Engineer: What surface does this antibody Fv cover on its target, a bacterial polymerase nucleotidyl transferase domain-containing protein?

The target sequence is: MDKEKIIKILRDNRPLLARHHVRSLSVFGSVVRGKVGPSSDIDVLVEFEPGAAVGLFEFMRLKRELSELLGMEVDLGTPDALHPALRDDILREAVHVA

The starting Fv is: VH: DVQLQESGPSLVKPSQTLSLTCSVTGDSVSRGLWSWIRKFPGNRLEYMGFVYSDGDTRYNPSLKSRISITRDTSKNQYYLDLNSVTTEDTATYYCANGQYDYWGQGTLVTVSA VL: DIVLTQSPATLSVTPGNSVSLSCRASQSILSLLHWYQQKSHESPRLLIKYTDDLESGIPSRFSGSGSGTDFTLSINSVETEDFGMYFCQQVYSGSRTFGGGTKLEIK

The predicted pose of the binder on its target:
């Protein structure tokens, strides 16, 4: 599974993201660097629609639905939750997918 | 190279619990998604459920409270328990990974008195 | 729950001819459909993921198309090794339903 395939899957299935109040998704880490094996996690950043009330349950539900969609474990996070020391580097390498 | 192998009894009596093991080599059950699928006589396939890396599960609603999928990361195995079986549960049982590109060879389980 | 209807139930073909197998969903599943081949006494073999993504090691004579509710598996110039059962699977909902299958047999 490379980043071009992930982009196509997510774009072809955008209505699934919209029902979770997703404004945008990006990928980073090993998938951007082309080092994804069968059991690799996929690092995903999500931004939600402004004003959406997304709690922990809904966030975990999106994480699981993305994992089921891709058949691979998704490590889902938000830009604000990134470690400050890594945030700029992660955001610089991140690729918009949906 | 990832390999999956089902093991367990080939004959189970009605009302008992069907218990199967999937042994995994070439990958770790502590990562990714791991599933069970069965094939009934007459070539009908049914997704049963899977287990996440953290031990959480998702099940086919048709199996609801009868099914349990668990794992043992120290043995690199995951398990199927299907409670209160009937002859309708006679099938070939497969384990498979979350992307469905690796499958076990399948094990036939007959439910009969 | 989402029902997948495969047609025809049996398809007889002379090797060298091309065929199309149909899978219809009872509601939109976007592009979230996989295709499998299963020969007698073998495990299912994944052919195509997400409607049209050909799995590594599968011959290029296999292709997939469709979206929403109507999906097609195409086999260009069928070979004798292609005979067997073909199943579609939706991966949109938690039931991850399979179709009833199409048997591809020699004419």
């Amino acid at each position: 599974m490379d980043k071009e395939k992930i982009i196509k899957i997510l774009r072809d299935n955008r209505p699934l993201l919209a029902r979770h109040h997703v404004r945008s998704l990006s990928v980073f880490g090993s998938v951007v660097r082309g080092k994804v094996g069968p059991s690799s996690d996929i690092d995903v950043l999500v931004e939600f629609e402004p004003g959406a009330a997304v709690g922990l349950f809904e966030f975990m539900r999106l994480k699981r639905e993305l994992s089921e969609l891709l058949g691979m474990e998704v490590d889902l996070g938000t830009p604000d939750a990134l470690h400050p020391a890594l945030r700029d580097d992660i955001l610089r390498e991140a690729v918009h997918v949906a | 190279d990832v390999q999956l192998q089902e093991s367990g009894p080939s004959l189970v009596k009605p009302s008992q619990t069907l218990s199967l093991t999937c042994s995994v080599t070439g990958d770790s059950v502590s990562r990714g998604l791991w599933s069970w699928i069965r094939k009934f006589p007459g070539n009908r396939l049914e997704y049963m459920g899977f287990v996440y890396s953290d031990g959480d599960t998702r099940y086919n609603p048709s199996l609801k409270s009868r099914i349990s999928i668990t794992r043992d990361t120290s043995k690199n195995q995951y398990y199927l328990d299907l409670n209160s079986v009937t002859t309708e549960d006679t099938a070939t049982y497969y384990c498979a990974n979350g992307q469905y590109d690796y499958w076990g060879q399948g094990t036939l389980v007959t439910v009969s008195a | 729950d989402i029902v997948l209807t495969q047609s025809p139930a049996t398809l007889s073909v002379t090797p060298g001819n091309s065929v199309s197998l149909s899978c219809r969903a009872s509601q939109s599943i976007l592009s979230l459909l996989h295709w499998y081949q299963q020969k007698s006494h073998e495990s299912p073999r994944l052919l195509i993921k997400y409607t049209d993504d050909l799995e590594s090691g599968i011959p290029s004579r296999f292709s997939g198309s469709g979206s929403g509710t109507d999906f097609t598996l195409s086999i260009n110039s069928v070979e004798t090794e292609d005979f067997g059962m073909y199943f579609c699977q939706q991966v949109y909902s938690g039931s991850r339903t399979f179709g009833g299958g199409t048997k591809l047999e020699i004419k």

Analyst: It covers two helical stretches and nearby loops. The light chain (LC) lies over target K5 through L16 and reaches L69 and L70, while the heavy chain (HC) meets R64 through E73 and the loop at S39. Numbering is sequential along each chain, and residues without HC or LC belong to the target. All structures and binding changes here are computed, not measured.

Engineer: Does the variant with HC G98N and LC Y50P bind more tightly than the starting design, our parent sequence?

Analyst: No; predicted binding is far weaker. HC G98 in CDR-H3 grazes G71, while LC Y50 in CDR-L2 rests against I9 and L69 and hydrogen-bonds to the backbone of L69 and L70. The variant has no reliable pose. Proline cannot supply tyrosine's ring or hydroxyl, and asparagine may crowd the loop, so either could be responsible.

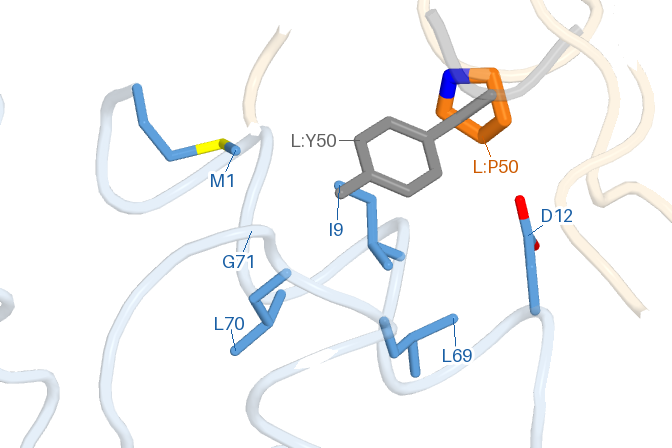
LC Y50P is shown near target I9, L69 and L70, with the old side chain gray, the new one orange and target residues blue. Each close-up shows one of several predicted models, with close polar atoms joined by dashes; the text counts only contacts that most of the models share.

Engineer: What's the likely effect of LC L32R?

Analyst: Likely a large loss in binding. This CDR-L1 leucine nestles against N13 and L69, and with arginine the model cannot place the binder confidently. A long, charged side chain probably suits that partly nonpolar spot poorly.

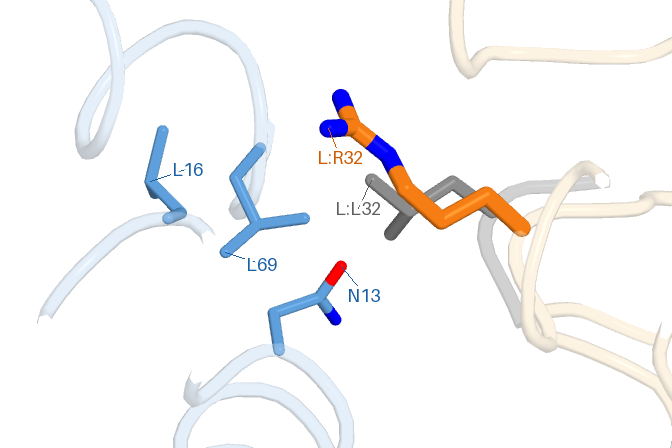
LC L32R is shown with target N13, L16 and L69.

Engineer: Does LC L32H make the binder less effective?

Analyst: Yes, it is predicted to be far less effective, again without a dependable pose. Histidine is shorter than arginine and usually neutral, which suggests that the space beside N13 and L69 needs leucine's shape and hydrophobicity.

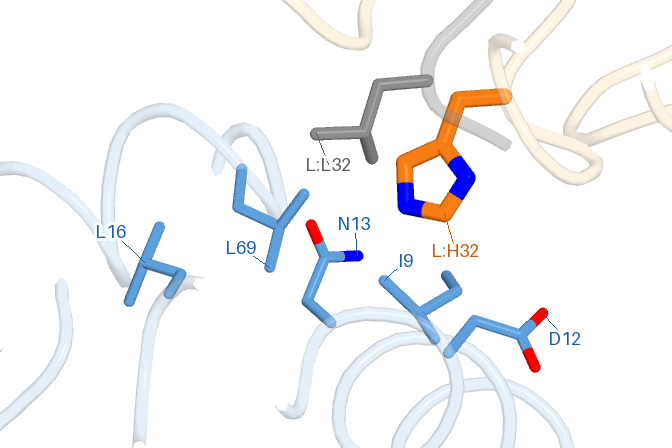
LC L32H is shown with target N13, L16 and L69.

Engineer: Tell me whether LC I29V with LC R96Y affects binding.

Analyst: It seems to: predicted binding weakens. In CDR-L1, valine gives up isoleucine's faint contact with N13. In CDR-L3, arginine only brushes E68, whereas tyrosine lies against it and forms a hydrogen bond. The added contacts don't explain the loss, though removing a positive charge near E68 or altering the support for CDR-L1 might.

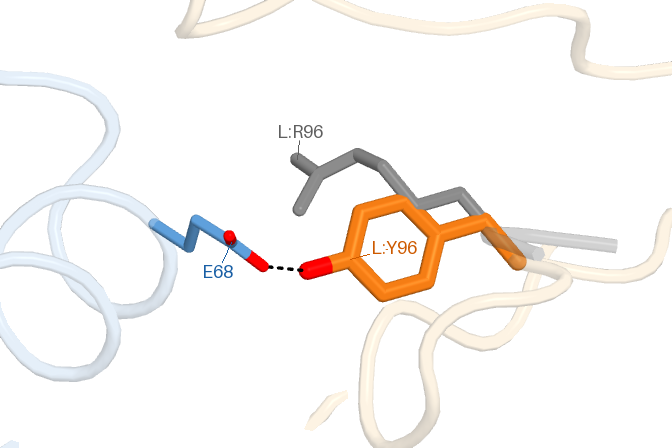
LC R96Y is shown with target E68.

Engineer: What does LC K49R do to binding?

Analyst: Nothing notable; predicted binding holds steady. This framework lysine hardly reaches M1, and arginine keeps the charge without any lasting target contact. The parent sequence stays as it is.

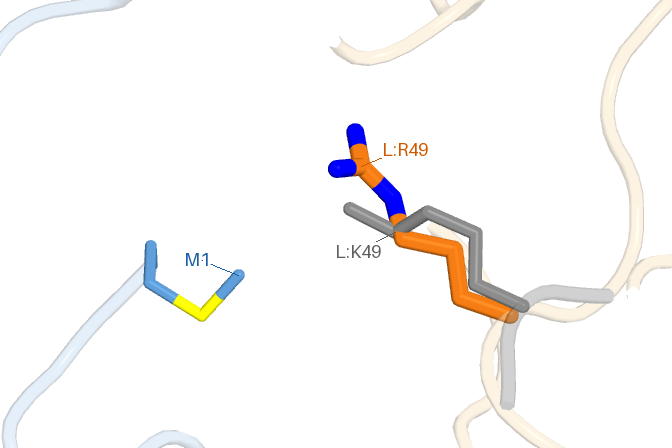
LC K49R is shown with target M1.

Engineer: Does the LC D53I variant bind more tightly than the parent sequence?

Analyst: Yes, it is predicted to bind more tightly. The CDR-L2 aspartate touches K5 and forms a salt bridge with it. Isoleucine gives up the bridge but lies across K5, K8 and I9. Lysines have long hydrocarbon stems, and covering those along with I9 plausibly outweighs an exposed charge pair. This variant becomes the parent sequence.

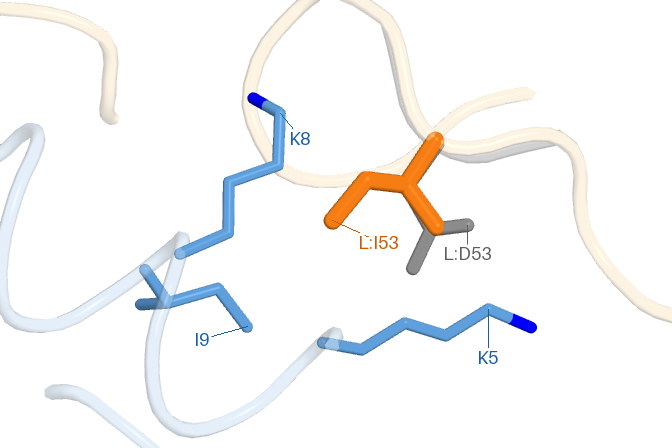
LC D53I is shown with target K5, K8 and I9.

Engineer: What's the likely effect of HC L33I with LC Y50F?

Analyst: Likely a loss in binding. In CDR-H1, isoleucine keeps leucine's contacts with G71, M72 and E73 and adds S67. Phenylalanine still covers I9 and L69 but lacks the hydroxyl that bonds to the L69 and L70 backbone. HC Y52 also loses its hydrogen bond to the R64 backbone. The missing bonds are a plausible cause, though the mutations' effects cannot be separated.

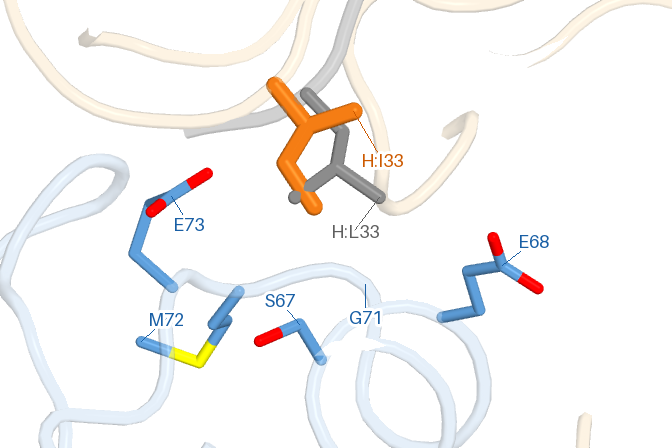
HC L33I is shown with target S67, G71, M72 and E73.

Engineer: Do HC S53Y and LC L30Y together make the binder less effective?

Analyst: Yes, less effective in the prediction. In CDR-H2, tyrosine trades serine's hydrogen bond to E73 for one to R64 and leans on E73. In CDR-L1, tyrosine keeps leucine's contacts with P15 and L16 but loses N13. HC L33 lets go of E73, and HC Y52 gains contact with E68 but loses its bond to the R64 backbone. The bulky rings may displace their neighbors.

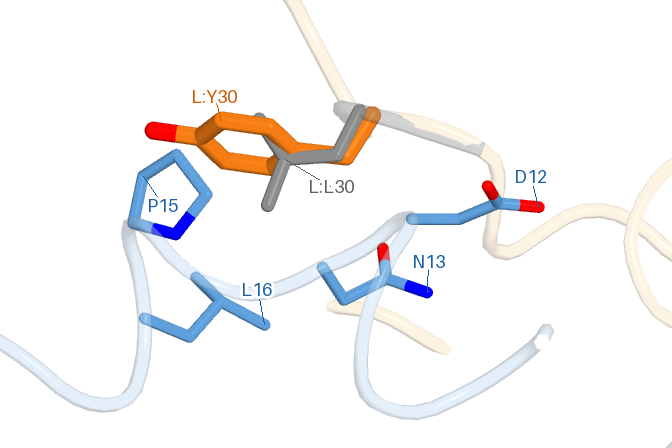
LC L30Y is shown with target N13, P15 and L16.

Engineer: Tell me whether HC L33R with HC D54F affects binding.

Analyst: It seems to: predicted binding weakens sharply, and no trustworthy pose emerges. In the parent sequence, HC L33 sits against G71, M72 and E73, and HC D54 in CDR-H2 pairs with R64. This variant puts a charge into a packed site and removes a salt bridge, either of which could be costly.

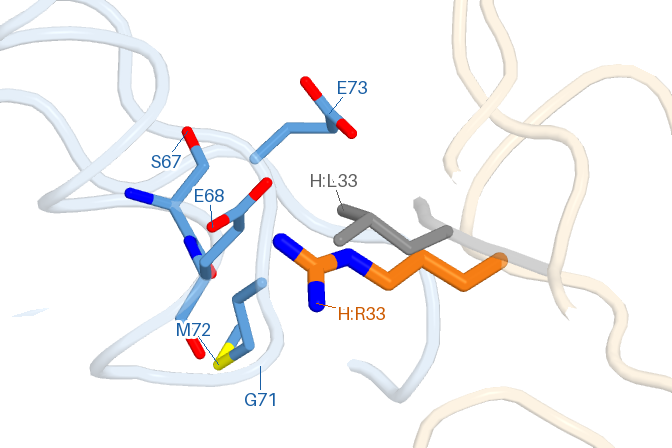
HC L33R is shown with target G71, M72 and E73.

Engineer: What does HC Q99W with LC L30S do to binding?

Analyst: It greatly weakens predicted binding. HC Q99 in CDR-H3 lies along G71 and M72, and LC L30 covers N13, P15 and L16. Tryptophan may be too bulky for the first site and serine too small for the second, but the pose is too uncertain to tell.

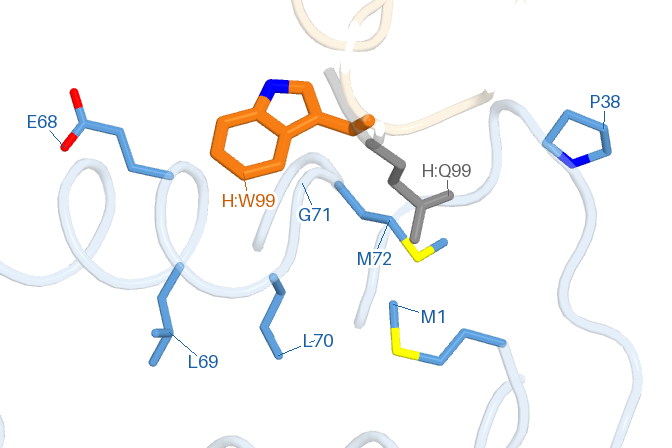
HC Q99W is shown with target L70, G71 and M72.

Engineer: Does the variant with HC D27P and LC S31T bind more tightly than the parent sequence?

Analyst: Yes, the model favors it. In CDR-H1, proline loses aspartate's hydrogen bond to S39 and only skims that residue. In CDR-L1, threonine keeps serine's backbone and side-chain hydrogen bonds to N13. These contacts don't explain the gain, though proline might stiffen its loop usefully. Both mutations enter the parent sequence.

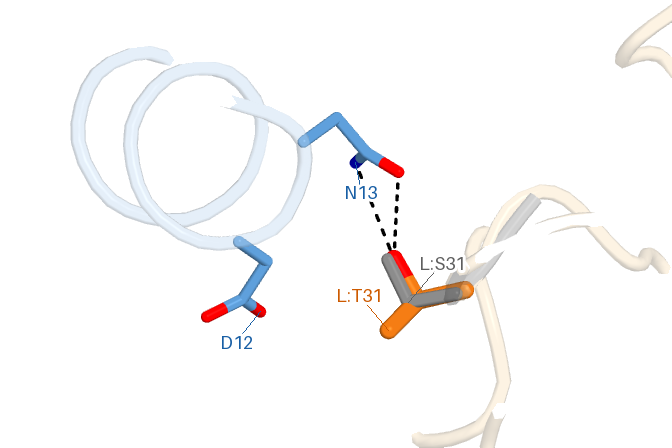
LC S31T is shown with target D12 and N13.

Engineer: What's the likely effect of HC Q99N?

Analyst: Likely a loss in binding. Glutamine contacts both G71 and M72. The shorter asparagine stays against G71, and its backbone gains a hydrogen bond to that residue's backbone, but it no longer reaches M72. That reach seems to be worth more than the new bond.

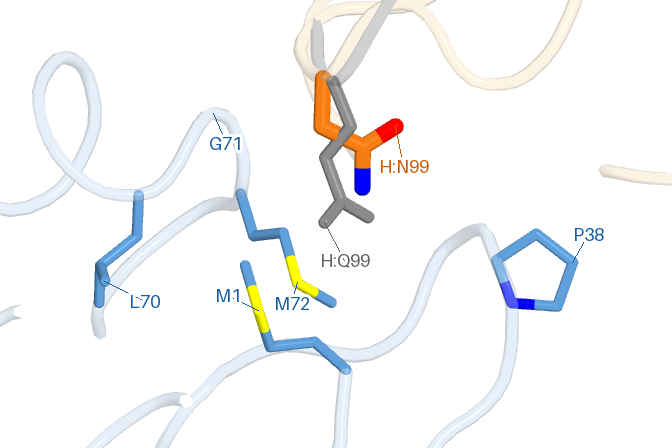
HC Q99N is shown with target G71 and M72.

Engineer: Do HC S53G and LC T31S together make the binder less effective?

Analyst: No, it is predicted to be more effective. Glycine gives up serine's hydrogen bond to E73, while nearby HC L33 gains contact with E68 and G71. LC position 31 returns to serine with its bonds to N13 intact. Removing a side chain may let the heavy chain settle closer, though neither mutation is assessed alone. Both carry forward into the parent sequence.

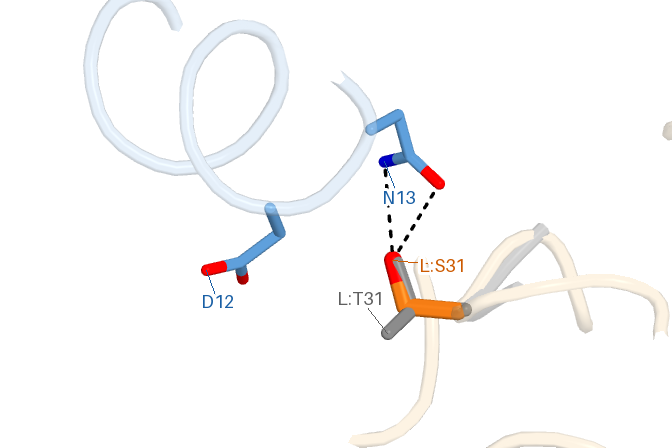
LC T31S is shown with target D12 and N13.

Engineer: Tell me whether HC Y52W affects binding.

Analyst: It seems to: modelled binding weakens. This CDR-H2 tyrosine fits against R64, E68 and E73, hydrogen-bonding to E68 and the R64 backbone. Tryptophan touches R64, S67 and E68 but makes neither bond, and HC L33 loses contact with E68. A larger ring apparently cannot replace tyrosine's fit and polar contacts.

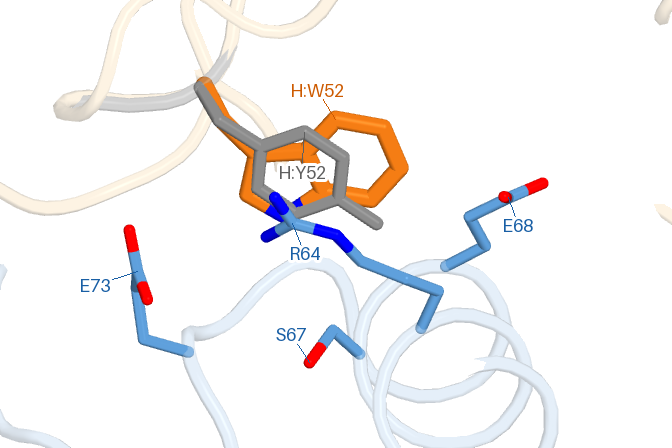
HC Y52W is shown with target R64, S67, E68 and E73.

Engineer: What does LC D52E with LC Y92D do to binding?

Analyst: It weakens predicted binding. In CDR-L2, glutamate keeps the salt bridge to K8 and adds packing, but brings its charge near the acidic D12. In CDR-L3, aspartate loses tyrosine's contact with L16. LC K49 now rests on M1, but LC L30 slips off P15 and LC S31 loses its backbone bond to N13. Repulsion and lost nonpolar contact may both contribute.

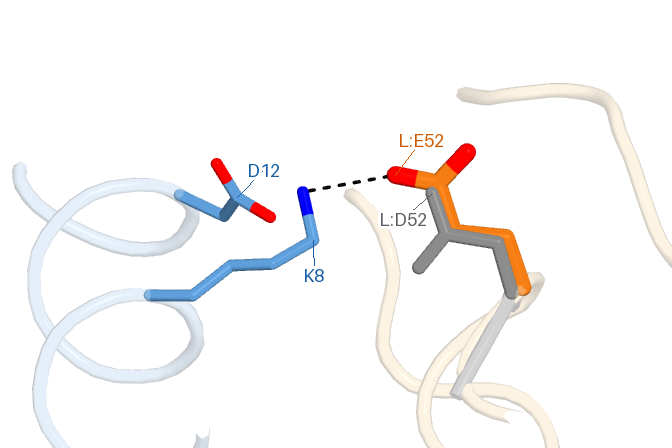
LC D52E is shown with target K8 and D12.

Engineer: Does the variant with HC G98K and LC L30S bind more tightly than the parent sequence?

Analyst: No; predicted binding is far weaker, with no credible pose. Lysine adds bulk and charge where glycine just grazes G71, and serine removes the leucine covering N13, P15 and L16. Both variants containing LC L30S fare very badly, but each carries another mutation that could be responsible.

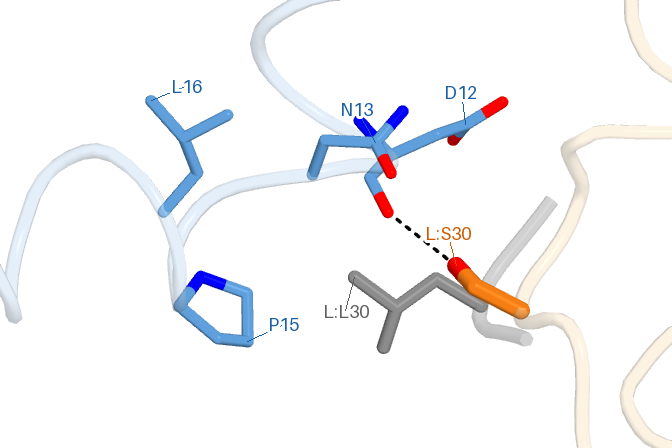
LC L30S is shown with target N13, P15 and L16.

Engineer: What's the likely effect of HC G98Q?

Analyst: Likely a loss in binding. Glutamine makes fuller contact with G71 than glycine does, but HC Y52 loses its packing against E68. A side chain here may nudge the heavy chain out of position or strain CDR-H3, which would also fit the asparagine and lysine variants.

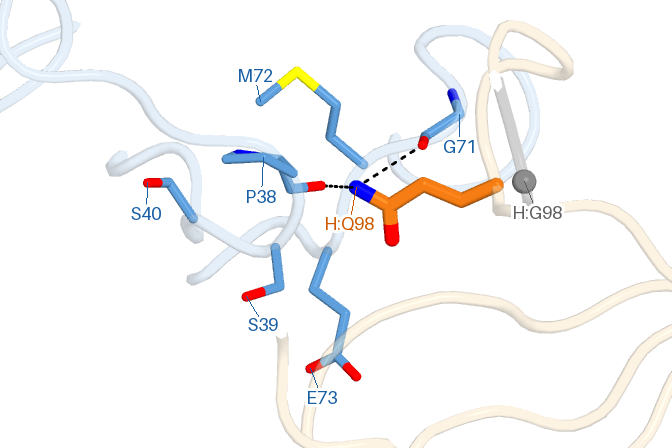
HC G98Q is shown with target G71, M72 and E73.

Engineer: Do HC Q99R and LC I53D together make the binder less effective?

Analyst: Yes, it is expected to be less effective. Arginine retains contact with G71 and M72. Aspartate restores the K5 salt bridge but abandons K8 and I9, while HC L33 loses G71 and HC Y52 loses packing on E68. Undoing the favorable isoleucine probably contributes, so arginine's own effect is unclear.

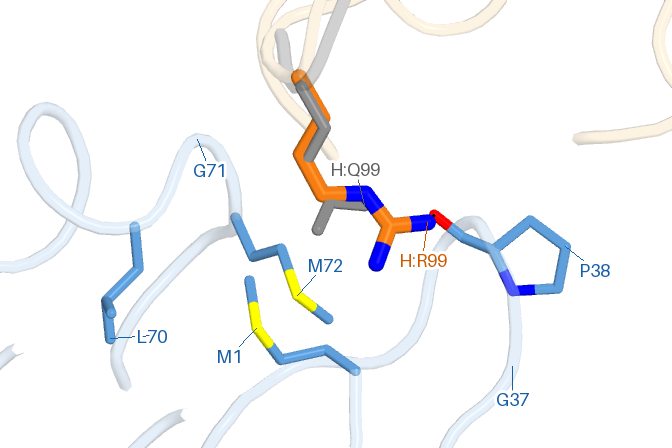
HC Q99R is shown with target G71 and M72.

Engineer: Which design comes out best overall?

Analyst: The one carrying HC D27P, HC S53G and LC D53I. Its interface is modelled with confidence, and it is predicted to bind far better than the starting design.

Its sequence is: VH: DVQLQESGPSLVKPSQTLSLTCSVTGPSVSRGLWSWIRKFPGNRLEYMGFVYGDGDTRYNPSLKSRISITRDTSKNQYYLDLNSVTTEDTATYYCANGQYDYWGQGTLVTVSA VL: DIVLTQSPATLSVTPGNSVSLSCRASQSILSLLHWYQQKSHESPRLLIKYTDILESGIPSRFSGSGSGTDFTLSINSVETEDFGMYFCQQVYSGSRTFGGGTKLEIK

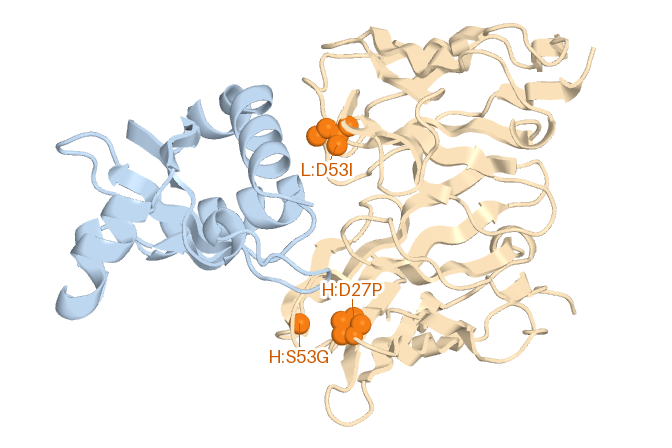
The final complex is shown with the target pale blue, the binder pale orange and the side chains that differ from the start as orange spheres.

Engineer: What does this target want from a binder?

Analyst: On the light chain, the predictions favor nonpolar coverage: isoleucine at LC 53 across K5, K8 and I9, and leucine at LC 32 against N13 and L69. The best design also keeps LC L30 and LC Y92 over L16, a small hydroxyl residue at LC 31 for N13, and a short acid at LC 52 for K8. LC Y50 combines packing with hydrogen bonds to the L69 and L70 backbone.

On the heavy chain, they favor tyrosine at HC 52 bonding to R64 and E68, glutamine at HC 99 reaching M72, and glycine at HC 98. HC L33 and HC F50 supply packing around E68, HC D54 and HC D56 pair with R64, and HC R58 pairs with E68. Proline at HC 27 and glycine at HC 53 appear helpful, though each arrives with a partner mutation.

The predictions argue against arginine or histidine at LC 32, a side chain at HC 98, a larger ring at HC 52 and a shorter amide at HC 99. They also discourage adding a hydrogen bond or salt bridge at the expense of close packing.